Binder mutations at a strand edge of a Rhodococcus trifolii UPF0336 protein

The surface covered on the target, a UPF0336 protein from Rhodococcus trifolii, comprised an exposed β-strand edge and the loops and helices beside it. The binder was an 80-residue miniprotein. All structures and binding outcomes were computational predictions, with none measured in the laboratory.

Target sequence: MHSLVGEHFRMPDFYEVGREKIREFATAVQDAHPAHHTEAGAAELGHDTIIASPTFVSVLGGIALENLFEHVIGDYDPGSLLQIDQGFKIHNQIRVGDRLTSDLYLESFRQLAGSDIIVVKNDITDQNGRPMVTTRTTFMAQTGATIDPALTKVVDDVMARASKSRTRTP

Starting binder: GDSDVTIIVEFQNIEDETGFPDPEAVFEVEVSYDPDENELRIKYRRLTGDNDRYVFNLHAEVFDEDGTLILEFYGLIVVN

This is the structural model for those sequences.
Amino acid sequence: MHSLVGEHFRMPDFYEVGREKIREFATAVQDAHPAHHTEAGAAELGHDTIIASPTFVSVLGGIALENLFEHVIGDYDPGSLLQIDQGFKIHNQIRVGDRLTSDLYLESFRQLAGSDIIVVKNDITDQNGRPMVTTRTTFMAQTGATIDPALTKVVDDVMARASKSRTRTP
Amino acid sequence: GDSDVTIIVEFQNIEDETGFPDPEAVFEVEVSYDPDENELRIKYRRLTGDNDRYVFNLHAEVFDEDGTLILEFYGLIVVN
């Protein structure tokens, strides 16, 4: 199990940052700052395009997580993982048209009382190799947990609820 | 942490019309900022014994020793 520490997966394709996706995400997280919604608002901060909210990289997180567990770890169901800690290290502002690539690392693995504690690092770079954001996410799972498709559903439910749906969660 | 920053944190329910509980009644949340790494860290600990999923907004503002805003953070937080 410690032999998996340092395992690395580079996403084979880039994510292109779309203008409307930035606006949709900002609305969903209730970030009303004009820089994330209009070119005029971004220009007040010196940017010639609208810019992403600080947590926009969460759009990438589900895809990255699925690929890490599919290609590197293999033993864990992403949907059964509890996220208990998340860090964001911001190097540069993400803008419309940026082409983002994720490099994922199993940074730490520890076992505690029938649970696995997993730290995943995601190094996000643009098309020129410029560092944009580094995230570190700590997950907790029971040892040998099976794959659960609920992770995709959780992301979908979150986006639906951010649109001010009146549905209750169970 | 040991950082000399001031952090102001606000949580709110996304679905306030549905009667979702106040996030502070469900979670203990620790937010810290490491100025040497320019890293915001969010740690969650559930206070209830349920397995319900919760969704809330996080708004955090980080100020340095001079009172200058150095990071503003909005996040949609989903906790299983």
């Amino acid at each position: 199990m410690h032999s998996l520490v340092g395992e690395h997966f580079r996403m084979p394709d880039f994510y292109e940052v779309g203008r409307e996706k930035i606006r949709e995400f900002a609305t969903a997280v209730q970030d009303a700052h004009p820089a994330h919604h209009t070119e005029a608002g971004a220009a007040e901060l010196g940017h010639d395009t609208i810019i992403a909210s600080p947590t926009f990289v969460s759009v990438l997180g589900g895809i990255a997580l699925e690929n890490l567990f599919e290609h590197v770890i293999g033993d864990y169901d992403p949907g059964s993982l509890l996220q208990i800690d998340q860090g964001f290290k911001i190097h540069n502002q993400i803008r419309v048209g940026d082409r983002l690539t994720s490099d994922l690392y199993l940074e730490s693995f520890r076992q505690l009382a029938g649970s696995d504690i997993i730290v995943v690092k995601n190094d996000i770079t643009d098309q020129n190799g410029r560092p944009m954001v580094t995230t570190r996410t700590t997950f907790m799972a029971q040892t040998g947990a099976t794959i659960d498709p609920a992770l995709t559903k959780v992301v979908d439910d979150v986006m639906a609820r951010a649109s001010k749906s009146r549905t209750r969660t169970p | 942490g040991d950082s000399d920053v001031t952090i102001i944190v606000e949580f709110q329910n996304i679905e306030d019309e549905t009667g979702f509980p106040d996030p502070e009644a469900v979670f203990e949340v620790e937010v810290s900022y490491d100025p040497d790494e320019n890293e915001l860290r969010i740690k969650y600990r559930r206070l209830t014994g349920d397995n319900d999923r919760y969704v809330f907004n996080l708004h955090a503002e980080v100020f340095d020793e001079d009172g200058t805003l150095i990071l503003e953070f909005y996040g949609l937080i989903v906790v299983n």

The binder's third strand paired with the target's edge strand, from Ile84 to Ile90. Its fourth and fifth strands reached target Val29, Gln30, Asp31 and Thr55, and the helix bearing Val154 and Val158. Each candidate was compared with the reference, the best design up to that point.

1. Glu72Met left predicted binding about the same and was not kept. On the binder's fifth strand, the glutamate had only grazed target Pro54. Methionine lay against target His33 in a shifted pose, with no evident benefit.

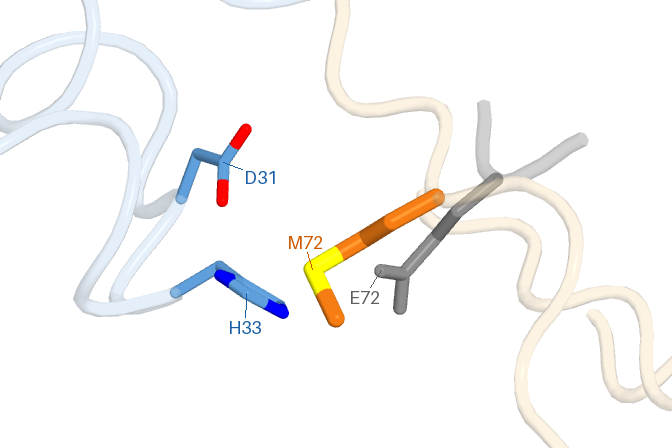
Glu72Met near target Asp31 and His33, with the old side chain gray, the new one orange and target residues blue. Dashes in these pictures mark polar contacts in a single prediction; the text goes by what most predictions agree on, which may be fewer bonds.

2. Asn38Glu/Tyr44Leu/Val55Ile was predicted to diminish binding and was dropped. Binder Asn38 and Tyr44 had hydrogen-bonded to target Ile90 and Ile84 at opposite ends of the strand pairing, while binder Val55 had no steady contact. The candidate could not be placed reliably on the target. Disturbing both ends may have loosened the pairing, but no mutation could be singled out.

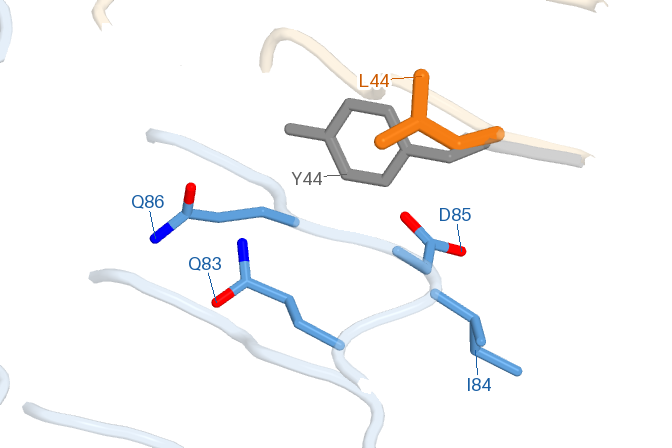
Tyr44Leu, laid onto the earlier pose, beside target Gln83, Ile84, Asp85 and Gln86.

3. Glu15Trp/Arg53Tyr/Val55Trp scored level with the reference in predicted binding and was set aside. Binder loop residue 53 had rested on target Val154; as tyrosine it also reached Ala150 and Leu151 and hydrogen-bonded to Asp148. Binder Trp55 newly met target Val158 and Arg161, which Trp15 only brushed. The pose shifted and binder Asn57 lost its hydrogen bond to target Gln30, perhaps offsetting the added packing.

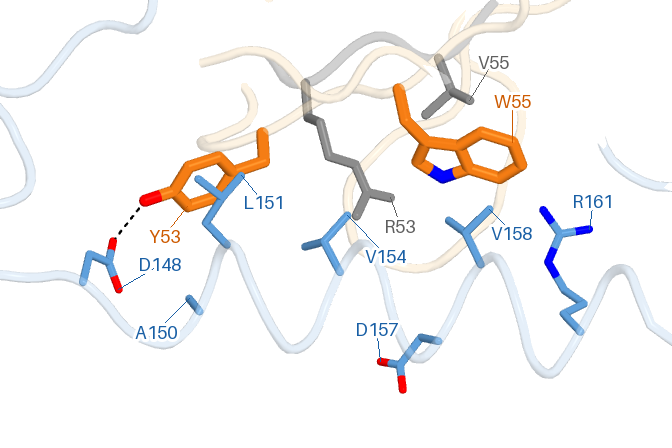
Arg53Tyr and Val55Trp near target Asp148, Leu151, Val154, Val158 and Arg161.

4. Arg53Lys made no clear difference to predicted binding, so the starting design remained the reference. Packing against target Val154 gave way to a salt bridge with target Asp148. Exposed ion pairs often yield little because water competes for both charges.

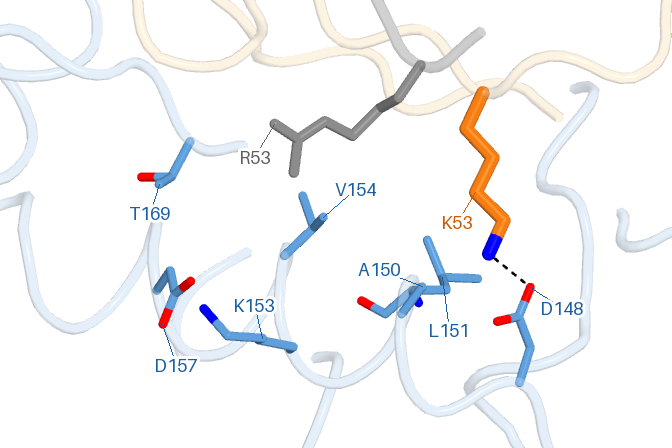
Arg53Lys near target Asp148, Leu151 and Val154.

5. Ser3Glu/Glu17His/Gly75Tyr was predicted to boost binding greatly and became the reference. Binder loop positions 3 and 17 had no steady target contact before or after. Gly75, on the fifth strand, had scarcely reached target Val29 and Thr55, whereas tyrosine packed against Thr55, Gln86 and Phe88 and hydrogen-bonded to Gln83. As the pose shifted, binder Phe73 moved from target Thr55 and Phe88 to Pro54, and binder Leu40 gained packing on Phe88. A ring filling the space left by glycine was the likeliest cause, although that mutation was not tested alone.

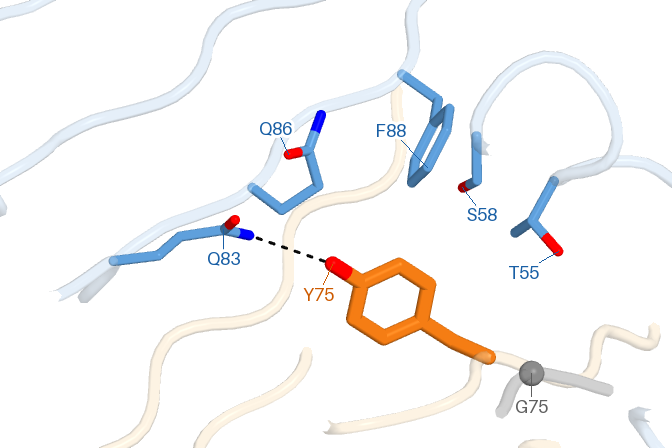
Gly75Tyr among target Thr55, Ser58, Gln83, Gln86 and Phe88, with the old binder laid onto the new pose.

6. Asp34Ser left predicted binding essentially unchanged and was not retained. Neither residue at this position on the binder's second strand touched the target consistently.

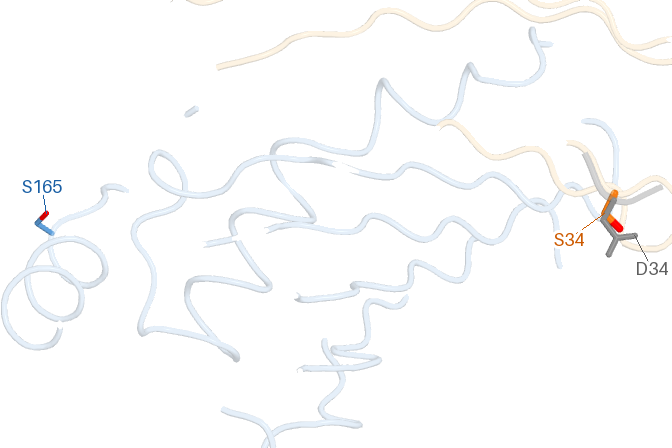
Asp34Ser near target Ser165.

7. With Asp34Gln, predicted binding matched the reference, which stayed in place. The pose moved, but the longer amide found no steady partner, suggesting that this position contributed little to recognition.

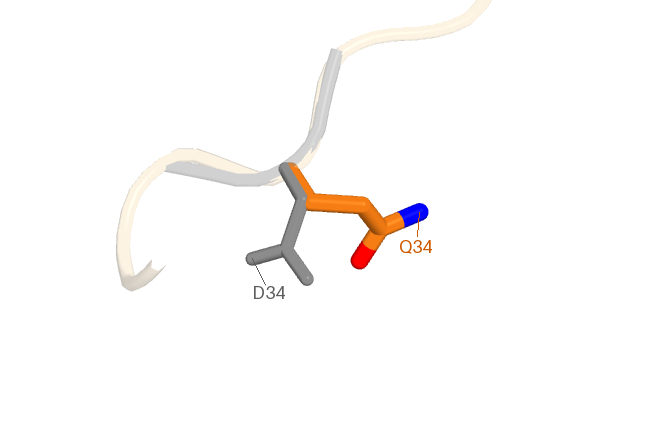
Asp34Gln, with the old binder laid onto the new pose and no target residue close enough to draw.

8. Predicted binding was stronger with Tyr44Trp, which was carried into the new reference. On the pairing strand, tyrosine had packed against and hydrogen-bonded to target Gln83. Tryptophan kept the main-chain bond to target Ile84, bonded to the backbone of Gln83 and lay along Gln83, Ile84, Asp85 and Gln86. The broader indole probably helped by covering more of the strand while still offering a hydrogen-bond donor.

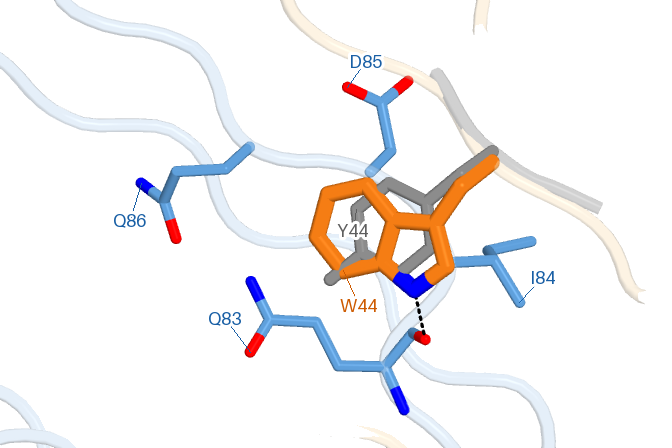
Tyr44Trp along target Gln83 to Gln86, with the old binder laid onto the new pose.

9. Glu39Asp had little effect on predicted binding and was not adopted. The shorter acid on the pairing strand still lay against target Lys89 but lost the salt bridge to target Arg136. In the shifted pose, binder Asn38 gained packing on target Ile90, and binder Leu76 on target Val29.

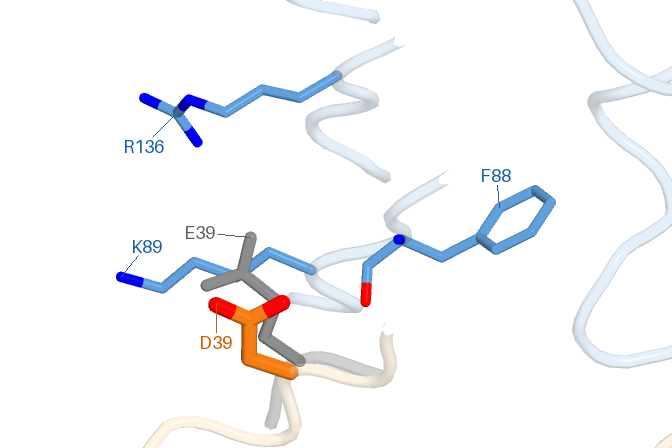
Glu39Asp near target Phe88, Lys89 and Arg136.

10. Asn80Val scored on a par with the reference in predicted binding and went no further. The binder's terminal asparagine had skimmed target Leu82, Val154 and Val158, while valine settled against Leu151 and Val154. The nonpolar match was reasonable, but a mobile chain end may have profited little from it.

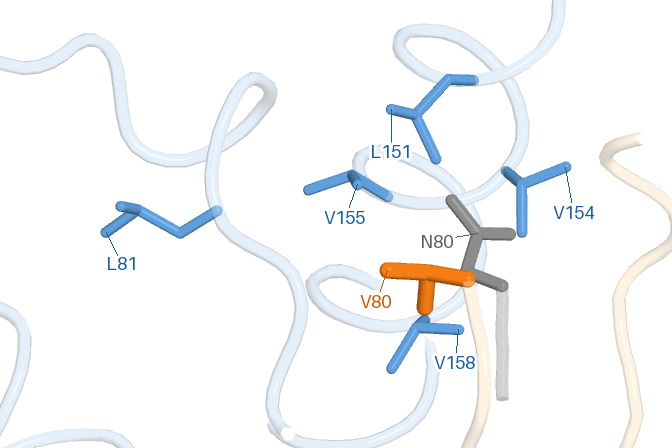
Asn80Val near target Leu151, Val154, Val155 and Val158.

11. Val78Ile barely moved predicted binding and was left out. This fifth-strand valine had only a glancing contact with target Val158, and isoleucine had no steady one, so there was apparently little to lose.

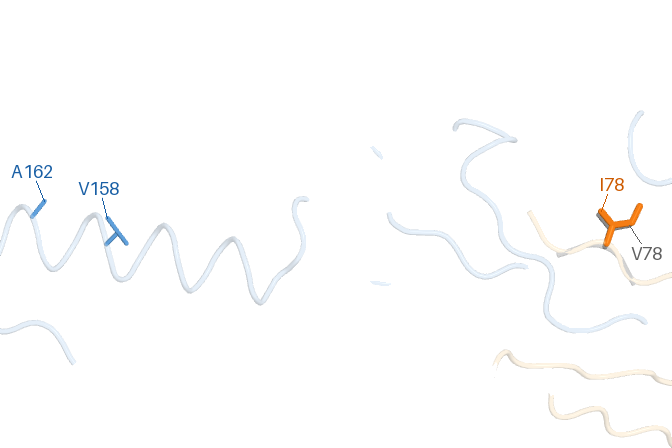
Val78Ile near target Val158 and Ala162.

12. For Glu39Lys, predicted binding was much as before, and the reference stood. Lysine kept the packing on target Lys89 but gave up the bridge to target Arg136, and binder Arg41 lost contact with target Gly87. Tolerance of both a shorter acid and a reversed charge implied that the bridge was dispensable.

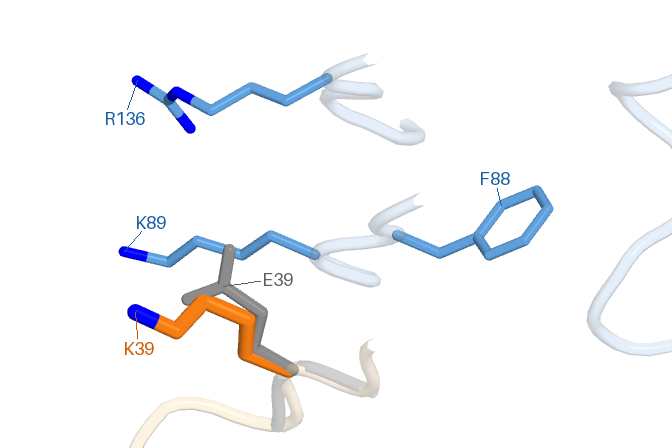
Glu39Lys near target Phe88, Lys89 and Arg136.

13. Leu40Gln gave weaker predicted binding and was rejected. Like leucine, glutamine on the pairing strand packed against target Phe88 and kept the main-chain hydrogen bond to it, though the pose shifted. The cost probably came from pressing a polar amide, which gives up water reluctantly, against a nonpolar ring.

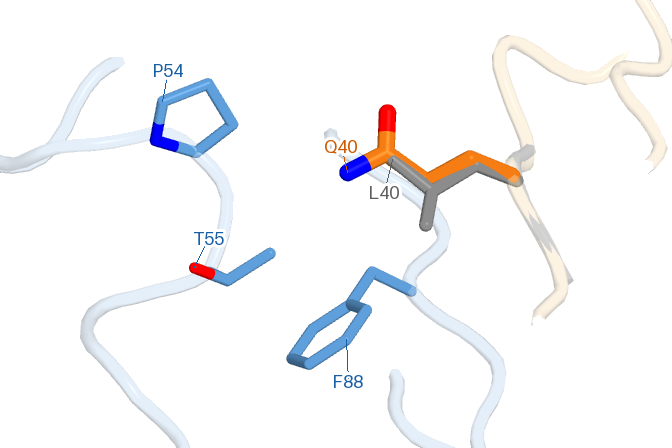
Leu40Gln near target Pro54, Thr55 and Phe88, with the old binder laid onto the new pose.

14. Pro23Ala/Glu39Asp/Glu65Lys scored below the reference in predicted binding and was discarded. Binder Asp39 again lacked the bridge to target Arg136, but that mutation alone had been neutral. Binder loop positions 23 and 65 made no steady target contact in either form, so the contacts did not explain the decline.

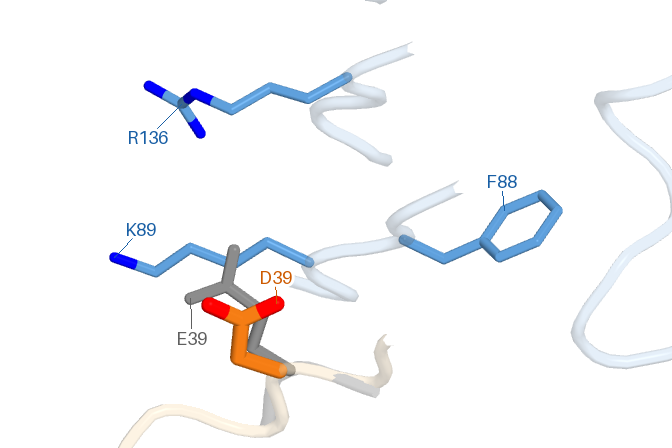
Glu39Asp beside target Phe88, Lys89 and Arg136.

15. Glu30Ile/Ser32Thr/Asn57Ile held predicted binding roughly level and was not carried forward. Binder positions 30 and 32, on the second strand, stayed without steady target contacts. On the fourth strand, Asn57 had packed on target Val29 and hydrogen-bonded to its backbone; isoleucine packed on target Val29 and Gln30, perhaps an even trade for the bond.

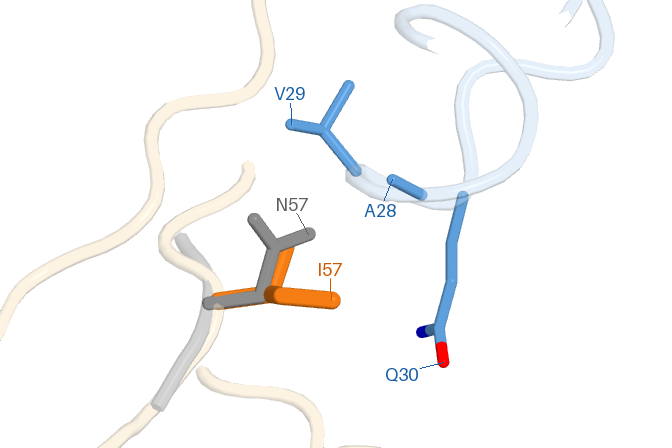
Asn57Ile near target Ala28, Val29 and Gln30.

16. Glu39Gln/Ile42Leu/Tyr75Leu was predicted to diminish binding sharply and was not kept. Binder Gln39 exchanged the bridge to target Arg136 for a hydrogen bond to the backbone of Phe88, and binder Leu42 preserved isoleucine's contacts with target Gln86 and Phe88. Binder Leu75 retained only target Thr55, losing the packing on Gln86 and Phe88 and the bond to Gln83. Binder Glu37 also lost its packing on target Lys89. Removal of the tyrosine was the most plausible cause, though the other mutations could have contributed.

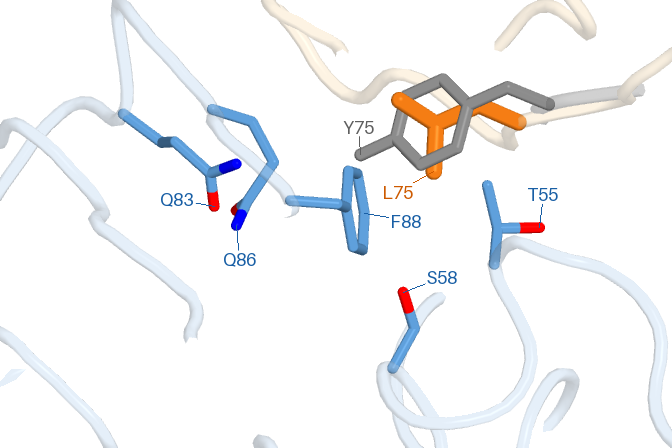
Tyr75Leu among target Thr55, Ser58, Gln83, Gln86 and Phe88.

The best design was candidate 8, carrying Ser3Glu/Glu17His/Tyr44Trp/Gly75Tyr. Its interface was modelled with confidence, and its predicted binding was far stronger than that of the starting binder.

Final binder: GDEDVTIIVEFQNIEDHTGFPDPEAVFEVEVSYDPDENELRIKWRRLTGDNDRYVFNLHAEVFDEDGTLILEFYYLIVVN

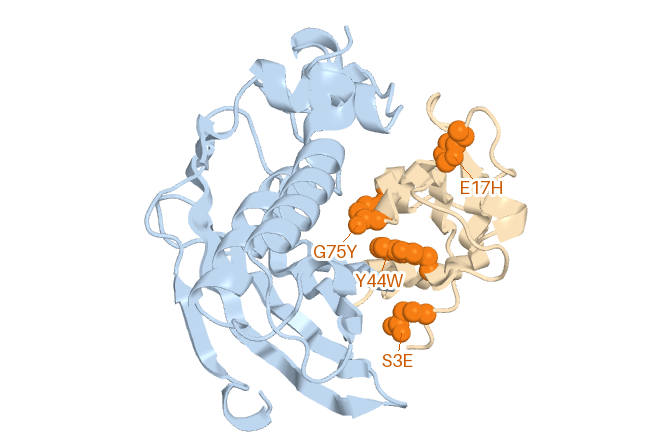
The whole final complex, with the target pale blue, the binder pale orange and side chains that differ from the start as orange spheres.

The predictions favored a binder strand paired through positions 38, 40, 42 and 44 with target Ile90, Phe88, Gln86 and Ile84, and reinforced by large aromatic side chains able to donate a hydrogen bond. Tryptophan suited binder position 44, and tyrosine apparently suited position 75, between target Thr55, Gln83, Gln86 and Phe88. Nonpolar leucine was preferred over glutamine at binder position 40, against target Phe88. Binder Tyr74 on the target's Val29 to Asp31 stretch, and the salt bridges from binder Glu37 and Arg41 to target Lys89 and Asp85, were present at both start and finish but were never mutated.

Charge at binder position 39 and extra packing on the target's Val154 helix made little predicted difference. The changes to avoid were a polar side chain at binder position 40 and, on the less certain evidence of combined mutations, a small or aliphatic residue at 75 or simultaneous alteration of both ends of the pairing strand.